Side-chain chemistry of a minibinder against an antibiotic biosynthesis monooxygenase

A site that combines helix, strand and loop asks a binder to cover nonpolar surface while accommodating the charges and backbone groups scattered through it. Burying a greasy side chain is generally favorable, whereas burying a polar group costs energy unless it finds a partner. This is the problem posed by an antibiotic biosynthesis monooxygenase from Actinomycetes, approached here with a 92-residue helical minibinder. All structures and binding outcomes below are computed, not measured.

Target sequence: MSDTLSAVPEPDEAKDRRQAASPKEYPGPIVFTVRLRARPDKIEAAERALEKIAGPIRANPDCLEFRVFQDRENPHLFTLLEHWVSVQAVTTHGQRDYMAEYMATKHLIFEDMSGEPVQEIHPLNAAPRAERQPGHGQRR

Starting binder: EDEDEDEDEEEEEERKEEALEYAEEKIEEIGDELGASEEDREEVFEEIEELVEMSFKDPTKGLYLSLNMLQSENEFLRRVAKDVYFKHGLPI

Predicted structure:
């Protein structure tokens, strides 16, 4: 490869070559926590917007988990827990028809959005799920 | 439809500009905190320009690129990319 070249091409040419070949794919699944703050007069609009998309999101077979929480002390604050089979699942979901209105209007509802890609701690608790349920009394 | 496409491109360009203005803000803030050189600031800004452009052209590659940046050993890049992507790039 030419990573040892001392005569670096123009930045845009080098960037084009490197970027076309270089982004490492994130091995899925992927988990996000997302925090949203509704605008002062938009609490109910935020609640309804998130409620409206939650069902279709959860019905998406590539969505492993989608949880919506509202802060008990400050109802403008919302937290989402999202778990998707892959990065492509996330971006494909954003293009679905059930997301179109939300994506077009969320800036009118929320004034701030932040988040973290996170790693679920399974290796510390990596008992098989069947093994973790022996005491449930499954025959109900 | 032609009019819709023109309007969409205008809105997209505006969102890119907003993301890049935000990036400049974060580069200044975080760069001052870290004592970053002007050269480092220019390099991070160029990487963020690429992230923003890619995120609108191919959202999946954009998200991969942001995740790559979040794993970078370069703390300056990690922090700027995180703030820019999650404010302007997430599909939620």
């Amino acid at each position: 490869m030419s990573d040892t070249l001392s005569a670096v091409p123009e930045p845009d040419e080098a960037k084009d070559r490197r970027q076309a070949a270089s982004p490492k794919e994130y091995p899925g699944p992927i988990v996000f926590t997302v925090r949203l703050r509704a605008r002062p007069d938009k609490i109910e609009a935020a609640e309804r917007a998130l409620e409206k998309i939650a069902g279709p999101i959860r019905a998406n077979p590539d969505c492993l988990e989608f949880r919506v929480f509202q802060d008990r002390e400050n109802p403008h604050l919302f937290t989402l827990l999202e778990h998707w089979v892959s990065v492509q699942a996330v971006t494909t979901h954003g293009q679905r028809d059930y997301m179109a209105e939300y994506m077009a209007t969320k800036h009118l509802i929320f004034e701030d959005m932040s988040g973290e890609p996170v790693q679920e701690i399974h290796p510390l608790n990596a008992a098989p799920r069947a093994e973790r349920q022996p005491g449930h009394g499954q025959r109900r | 439809e032609d009019e819709d496409e023109d309007e969409d491109e205008e809105e997209e360009e505006e969102r890119k500009e907003e993301a890049l203005e935000y990036a400049e803000e974060k580069i200044e803030e975080i760069g001052d905190e870290l004592g970053a050189s002007e050269e480092d600031r220019e390099e991070v800004f160029e990487e963020i320009e690429e992230l923003v452009e890619m995120s609108f052209k191919d959202p999946t590659k954009g998200l991969y690129l942001s995740l790559n940046m979040l794993q970078s050993e370069n703390e300056f890049l990690r922090r700027v990319a995180k703030d820019v992507y999650f404010k302007h790039g997430l599909p939620i």

The starting design meets the target through its third helix, its fourth helix and its C-terminal loop. Each trial mutates the best binder so far, called the reference, and is compared with it.

Trial 1. Changing leucine 63 to glutamine and leucine 90 to tyrosine is predicted to reduce affinity. In the reference, Leu63 of the third helix rests against the target's Phe32, Val87, Val90 and Thr91, while Leu90 in the terminal loop also touches Phe32. The variant has no reliable pose. A polar amide may suit this largely nonpolar patch poorly, but either mutation could be responsible.

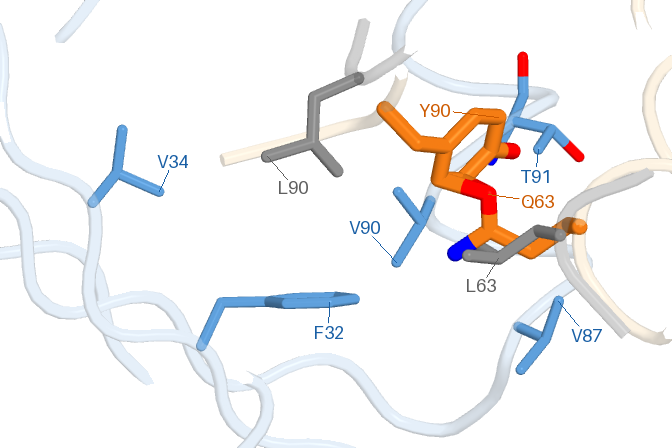
Leucine 63 to glutamine and leucine 90 to tyrosine, overlaid on the reference pose near the target's Phe32, Val87 and Val90, with old side chains gray, new ones orange and target residues blue. Dashes in these pictures mark polar contacts in a single prediction; the text counts only contacts that most of the models share.

Trial 2. The lysine 82 to leucine variant is expected to bind less tightly than the reference. Lys82, on the fourth helix, lies against the target's Glu116 and forms a salt bridge with it. The variant cannot be placed with confidence, but leucine has no charge to offer, so the lost ion pair is a likely cause.

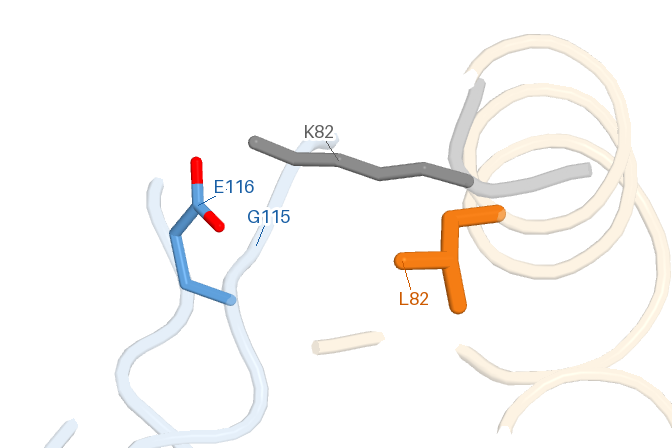
Lysine 82 to leucine, overlaid on the reference pose beside the target's Gly115 and Glu116.

Trial 3. With leucine 70 to phenylalanine and lysine 82 to phenylalanine, the predicted hold on the target loosens. Leu70, on the third helix, normally touches the target's Pro117, and the variant's position is uncertain. Since removing the charge at 82 may be enough to explain the loss, little can be concluded about a ring at 70.

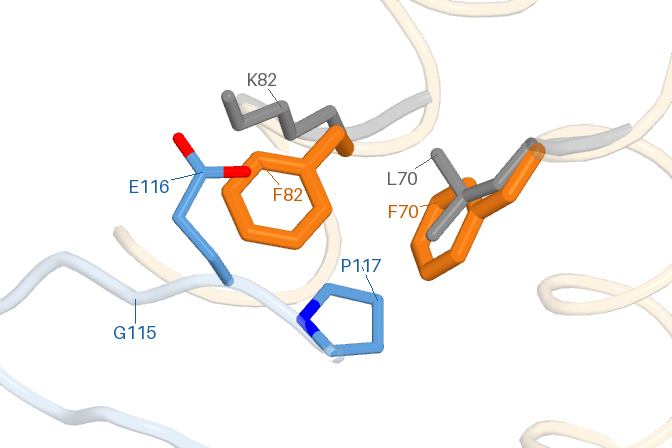
Leucine 70 and lysine 82 to phenylalanine, overlaid on the reference pose near the target's Glu116 and Pro117.

Trial 4. Substituting leucine 63 to lysine and isoleucine 92 to valine sharply reduces predicted affinity. Ile92, the binder's last residue, contacts the target's Glu82 and hydrogen-bonds through its backbone to the target's Lys106. No dependable pose emerges. Valine only trims a methyl group, so a charge among the nonpolar neighbors of position 63 is the likelier culprit, though it is not tested alone.

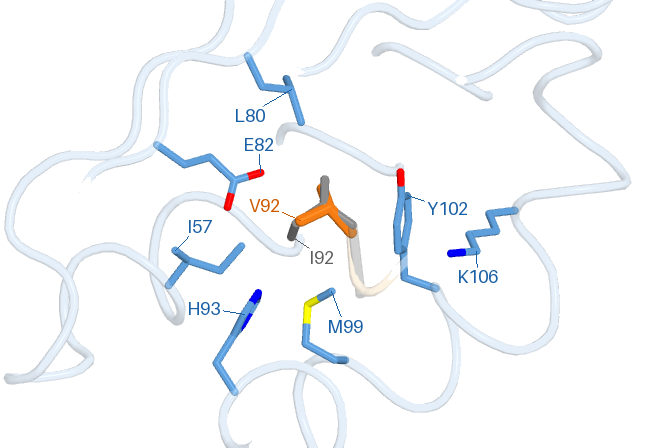
Isoleucine 92 to valine, with the target's Leu80, Glu82, Tyr102 and Lys106.

Trial 5. The leucine 67 to valine variant is predicted to bind more weakly than the reference. Leu67 reaches from the third helix to the target's Tyr26, Ile30 and Pro117, and the variant has no well-defined placement. Valine is shorter and less favorable in helices, which suggests that nonpolar character alone is insufficient here.

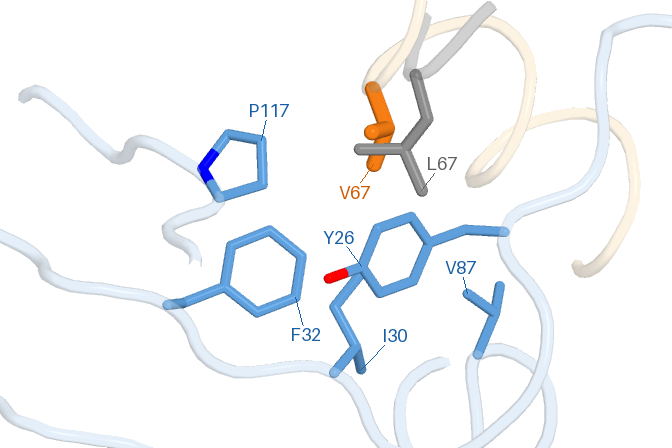
Leucine 67 to valine, among the target's Tyr26, Ile30 and Pro117.

Trial 6. With threonine 60 to tyrosine, the modelled grip loosens greatly. Thr60, early in the third helix, sits against the target's Gln88 and hydrogen-bonds to its Thr91. The variant finds no trustworthy pose. Tyrosine keeps a hydroxyl but carries it at the far end of a ring, so it probably misses that bond and crowds the target's helix.

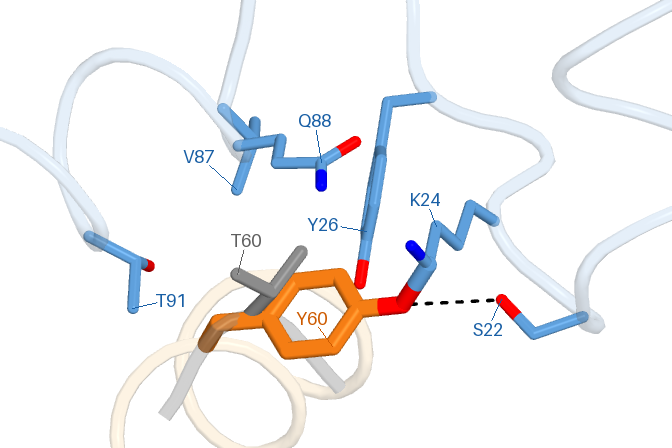
Threonine 60 to tyrosine, near the target's Val87, Gln88 and Thr91.

Trial 7. Changing leucine 63 to tyrosine and lysine 82 to valine lowers predicted affinity by a large margin. The pair puts a bulky ring where leucine meets the target's Val87 and Val90, and removes the charge facing its Glu116. With the pose unresolved, both remain plausible contributors.

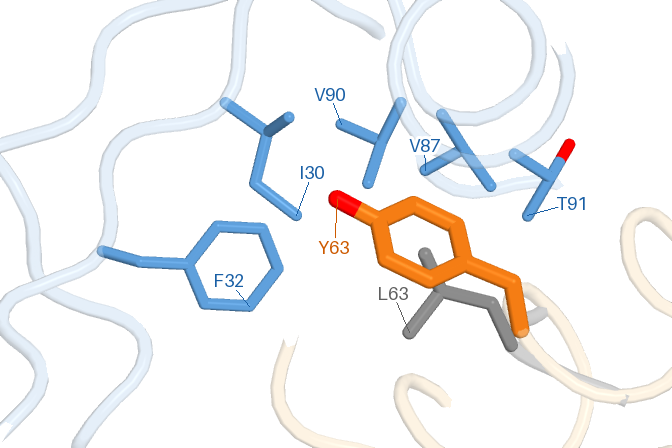
Leucine 63 to tyrosine, overlaid on the reference pose by the target's Phe32, Val87 and Val90.

Trial 8. The leucine 63 to glycine variant is expected to bind far less tightly than the reference, and it cannot be positioned reliably. This mutation isolates position 63. Glycine removes the side chain that covers the target's Phe32, Val87, Val90 and Thr91, and its flexibility may also destabilize the binder's helix.

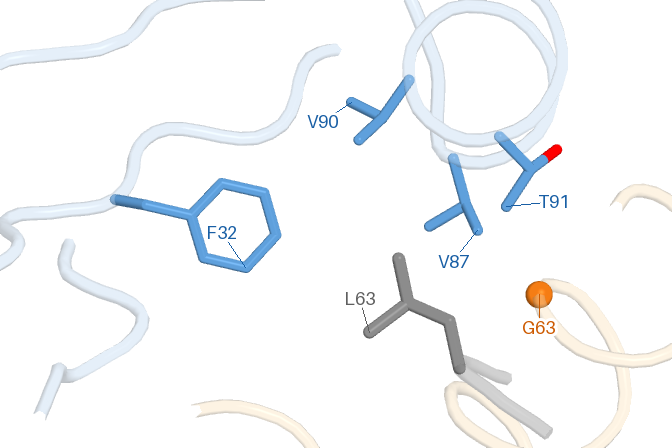
Leucine 63 to glycine, opposite the target's Phe32, Val87, Val90 and Thr91.

Trial 9. With leucine 67 to tyrosine and phenylalanine 86 to tyrosine, the computed hold weakens markedly. Phe86, on the fourth helix, lies over the target's strands at Phe32, Ser114, Gly115 and Pro117. The variant yields no credible arrangement. Each mutation adds bulk and a hydroxyl to an existing contact, and either could disturb the fit.

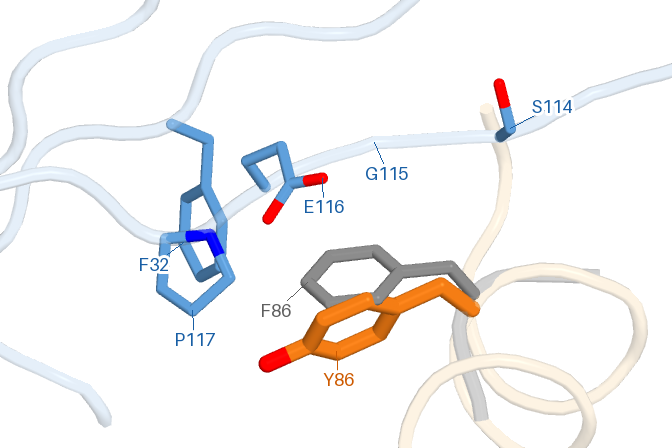
Phenylalanine 86 to tyrosine, overlaid on the reference pose by the target's Phe32, Gly115 and Pro117.

Trial 10. Substituting tyrosine 64 to methionine and isoleucine 92 to leucine reduces predicted affinity. Tyr64, on the third helix, contacts the target's Glu25, Tyr26 and Val87. A flexible methionine may replace that flat ring poorly, but the pose is uncertain and the altered branching at 92 could also matter.

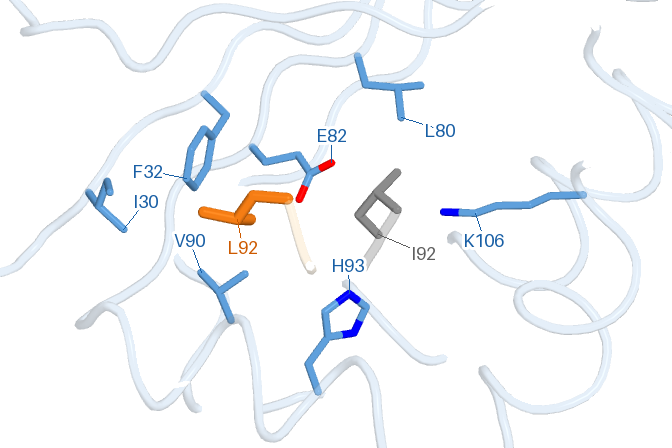
Isoleucine 92 to leucine, overlaid on the reference pose near the target's Leu80, Glu82 and Lys106.

Trial 11. On its own, leucine 63 to aspartate is predicted to make binding much weaker, and no convincing pose remains. A short carboxylate would probably have to shed water against the target's Phe32 and valines with no opposite charge to compensate. Together with the other replacements at 63, this suggests a need for a medium-sized nonpolar side chain.

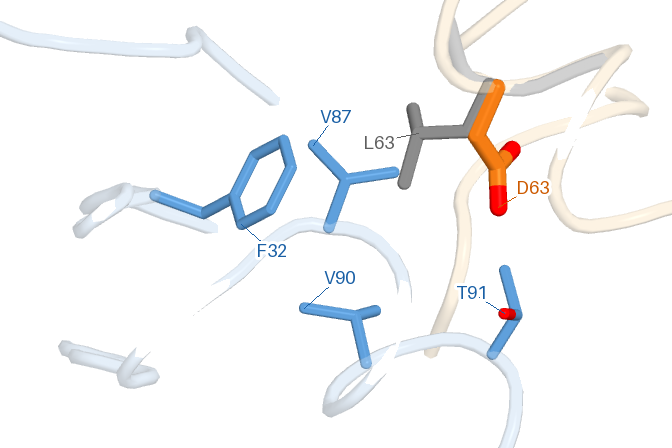
Leucine 63 to aspartate, overlaid on the reference pose by the target's Phe32, Val87 and Val90.

Trial 12. With glutamate 46 to tryptophan and phenylalanine 86 to leucine, the predicted hold is about unchanged. The binder shifts: Trp46 on the second helix reaches the target's Pro9, where glutamate had no stable contact, and Leu86 moves to the target's Glu111, Asp112 and Met113, with a backbone hydrogen bond to Lys106. The binder's Leu67 and Leu70 leave the target's Pro117, while its Lys82 trades Glu116 for Asp112. Gains and losses appear to cancel, and the starting design remains the reference.

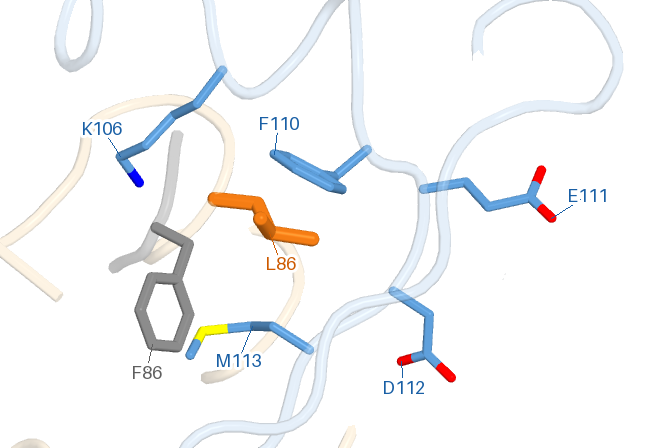
Phenylalanine 86 to leucine, with the old binder overlaid on the new pose near the target's Lys106, Glu111, Asp112 and Met113.

Trial 13. Changing threonine 60 to valine and asparagine 68 to proline greatly reduces predicted affinity. Asn68, on the third helix, touches the target's Pro23 and hydrogen-bonds to the backbone of its Lys24. The variant's placement is unclear. Valine lacks the hydroxyl that bonds to the target's Thr91, and proline both removes a hydrogen-bond donor and tends to break helices, so either could account for the loss.

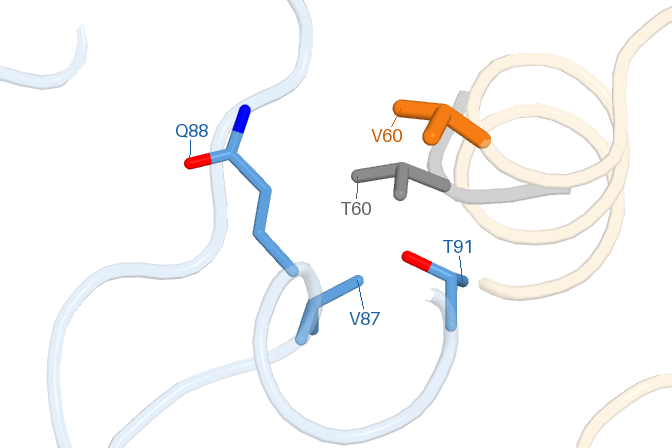
Threonine 60 to valine, beside the target's Val87, Gln88 and Thr91.

Trial 14. The variant with glutamate 50 to tyrosine and leucine 90 to isoleucine is expected to bind about as tightly as the reference. Position 50, on the second helix, makes no lasting contact either way, and Ile90 gives up leucine's contacts with the target's Phe32 and Lys106. The pose shifts, bringing the binder's Leu67 onto Phe32 and again moving its Lys82 from the target's Glu116 to Asp112. These adjustments may offset the losses, and neither mutation is kept.

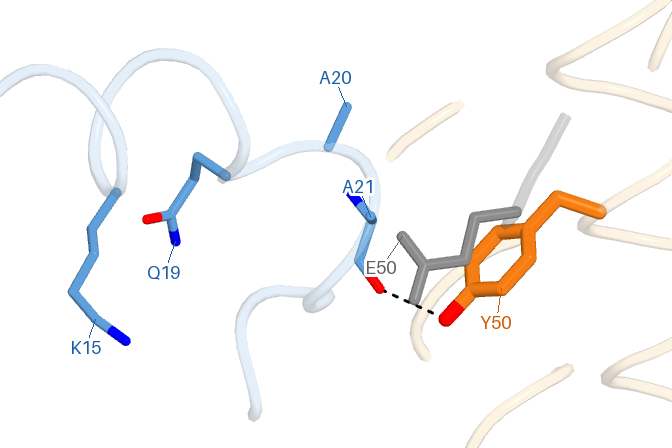
Glutamate 50 to tyrosine, with the target's Lys15, Gln19, Ala20 and Ala21.

Trial 15. With leucine 67 to glutamine and phenylalanine 86 to histidine, the modelled hold loosens severely and no secure pose is found. Both original side chains contact the target's Pro117, with Leu67 also on its Ile30 and Phe86 on its Phe32. Making both polar probably weakens this shared nonpolar patch, although their separate costs are unknown.

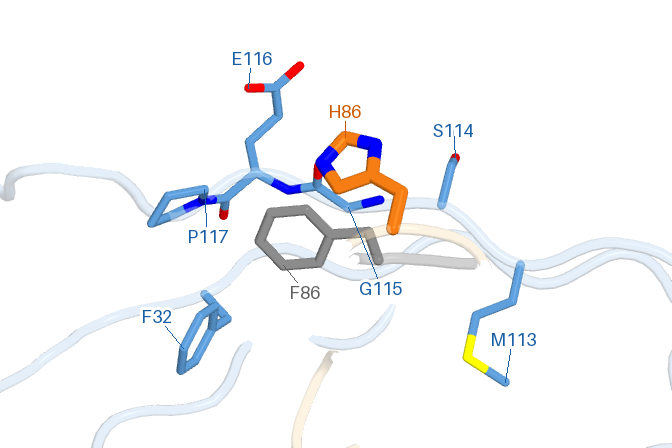
Phenylalanine 86 to histidine, overlaid on the reference pose by the target's Phe32, Gly115 and Pro117.

Trial 16. Substituting lysine 61 to arginine and tyrosine 64 to histidine enhances predicted affinity. On the third helix, Arg61 reaches the target's Pro23, whereas lysine had no consistent partner. His64 retains tyrosine's contacts with the target's Glu25, Tyr26 and Val87, adds Pro23, and hydrogen-bonds to the Tyr26 backbone. A compact ring with polar nitrogens seems suited to this exposed loop backbone, but the credit belongs to the pair. Both mutations enter the new reference.

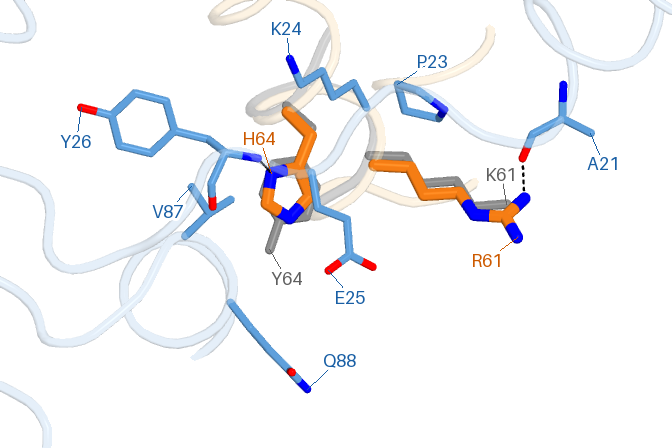
Lysine 61 to arginine and tyrosine 64 to histidine, near the target's Pro23, Glu25, Tyr26 and Val87.

Trial 17. The variant with leucine 90 to valine and isoleucine 92 to valine is predicted to bind about as well as the reference. In this reference the terminal loop is loosely engaged: Leu90 has no persistent contact, and Ile92 only grazes the target's Met103 and Lys106. Val90 makes a backbone hydrogen bond to Lys106, Val92 meets the target's Leu80 and Tyr102, and the binder's Pro91 reaches the target's His93 and Gly94. The contacts do not explain why no gain follows, and the reference stays.

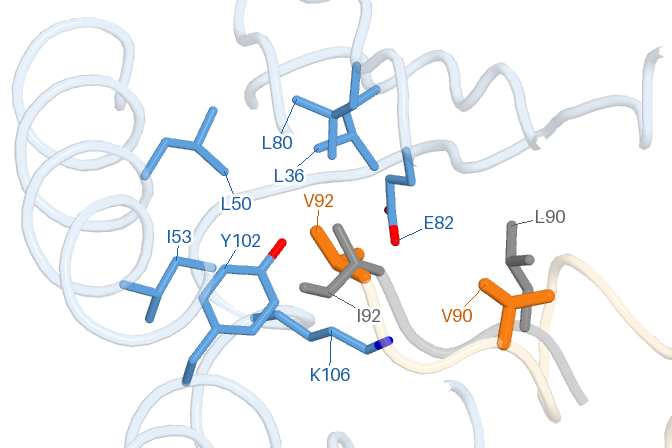
Leucine 90 and isoleucine 92 to valine, with the target's Leu80, Tyr102 and Lys106.

Trial 18. With glutamate 50 to leucine and asparagine 68 to glutamate, the computed hold is essentially unchanged. Glu50 only brushes the target's Gln19 and Ala20, whereas Leu50 lies against its Arg18. Glu68 preserves the hydrogen bond to the target's Lys24 backbone and adds salt bridges to its Arg17 and Arg18. This N-terminal stretch of the target may be too mobile or exposed for such pairs to pay off. Neither mutation is retained.

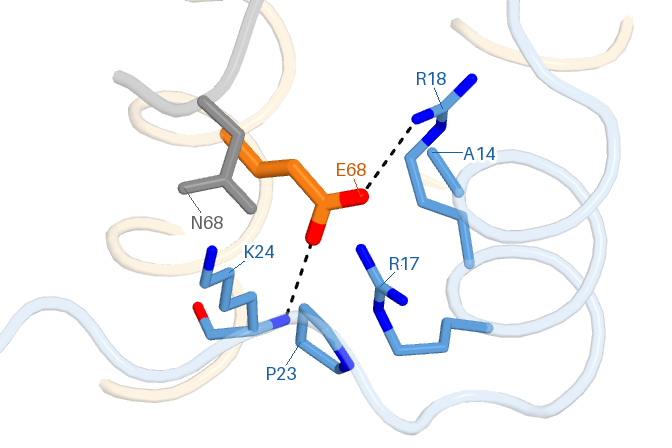
Asparagine 68 to glutamate, near the target's Arg17, Arg18 and Lys24.

Trial 19. The leucine 90 to histidine substitution greatly enhances predicted affinity. Where leucine made no stable contact, His90 rests on the target's Phe32, hydrogen-bonds to its Glu82 and makes a backbone hydrogen bond to its Lys106. The binder's Phe86 also gains the target's Val34, and its Pro91 contacts and bonds to the target's His93. Val90 had the Lys106 bond without a gain, so the likely advantage is a ring that both covers Phe32 and donates to a carboxylate. This variant becomes the reference.

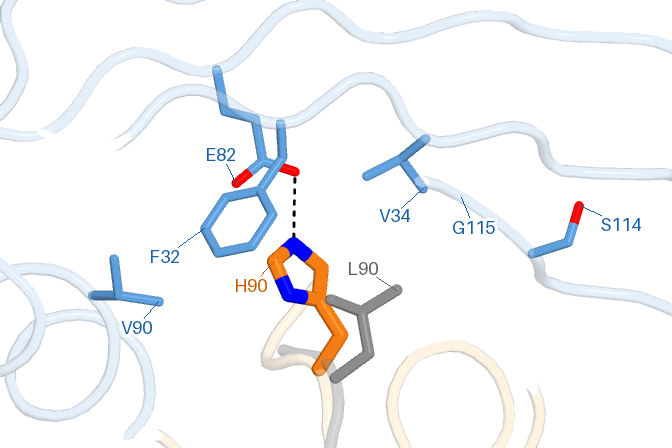
Leucine 90 to histidine, among the target's Phe32, Val34 and Glu82.

The best design overall carries lysine 61 to arginine, tyrosine 64 to histidine and leucine 90 to histidine. Its interface is modelled with confidence, and it is predicted to bind far better than the starting design.

Final binder: EDEDEDEDEEEEEERKEEALEYAEEKIEEIGDELGASEEDREEVFEEIEELVEMSFKDPTRGLHLSLNMLQSENEFLRRVAKDVYFKHGHPI

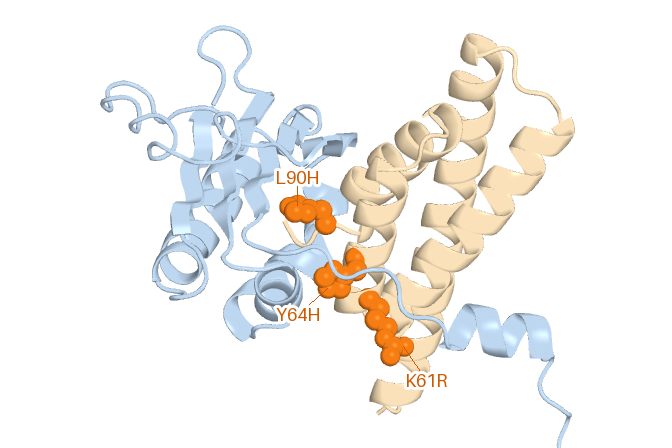
The final complex, with the target pale blue, the binder pale orange and the side chains that differ from the start as orange spheres.

The predictions favor a nonpolar center on the binder: Leu63 against the target's Val87 and Val90, Leu67 against its Tyr26, Ile30 and Pro117, and Phe86 over its Phe32 and neighboring strand. They disfavor glycine or aspartate at 63 and valine at 67. Paired mutations also caution against polar or bulky replacements in this center, while leucine at 86 is tolerated in a shifted pose alongside Trp46.

Around the center, the predictions favor polar groups with well-placed partners. The binder's Thr60 bonds to the target's Thr91, and its Lys82 pairs with Glu116. Its Arg61, His64 and Asn68 engage the target's loop from Ser22 to Tyr26, with Arg61 bonding to Ser22 in the final model. The clearest single gain comes from histidine at 90, between the target's Phe32 and Glu82. The models argue against bulk at 60, loss of the positive charge at 82 and probably proline within the third helix, and they show little return from extra contacts with the target's N-terminal stretch.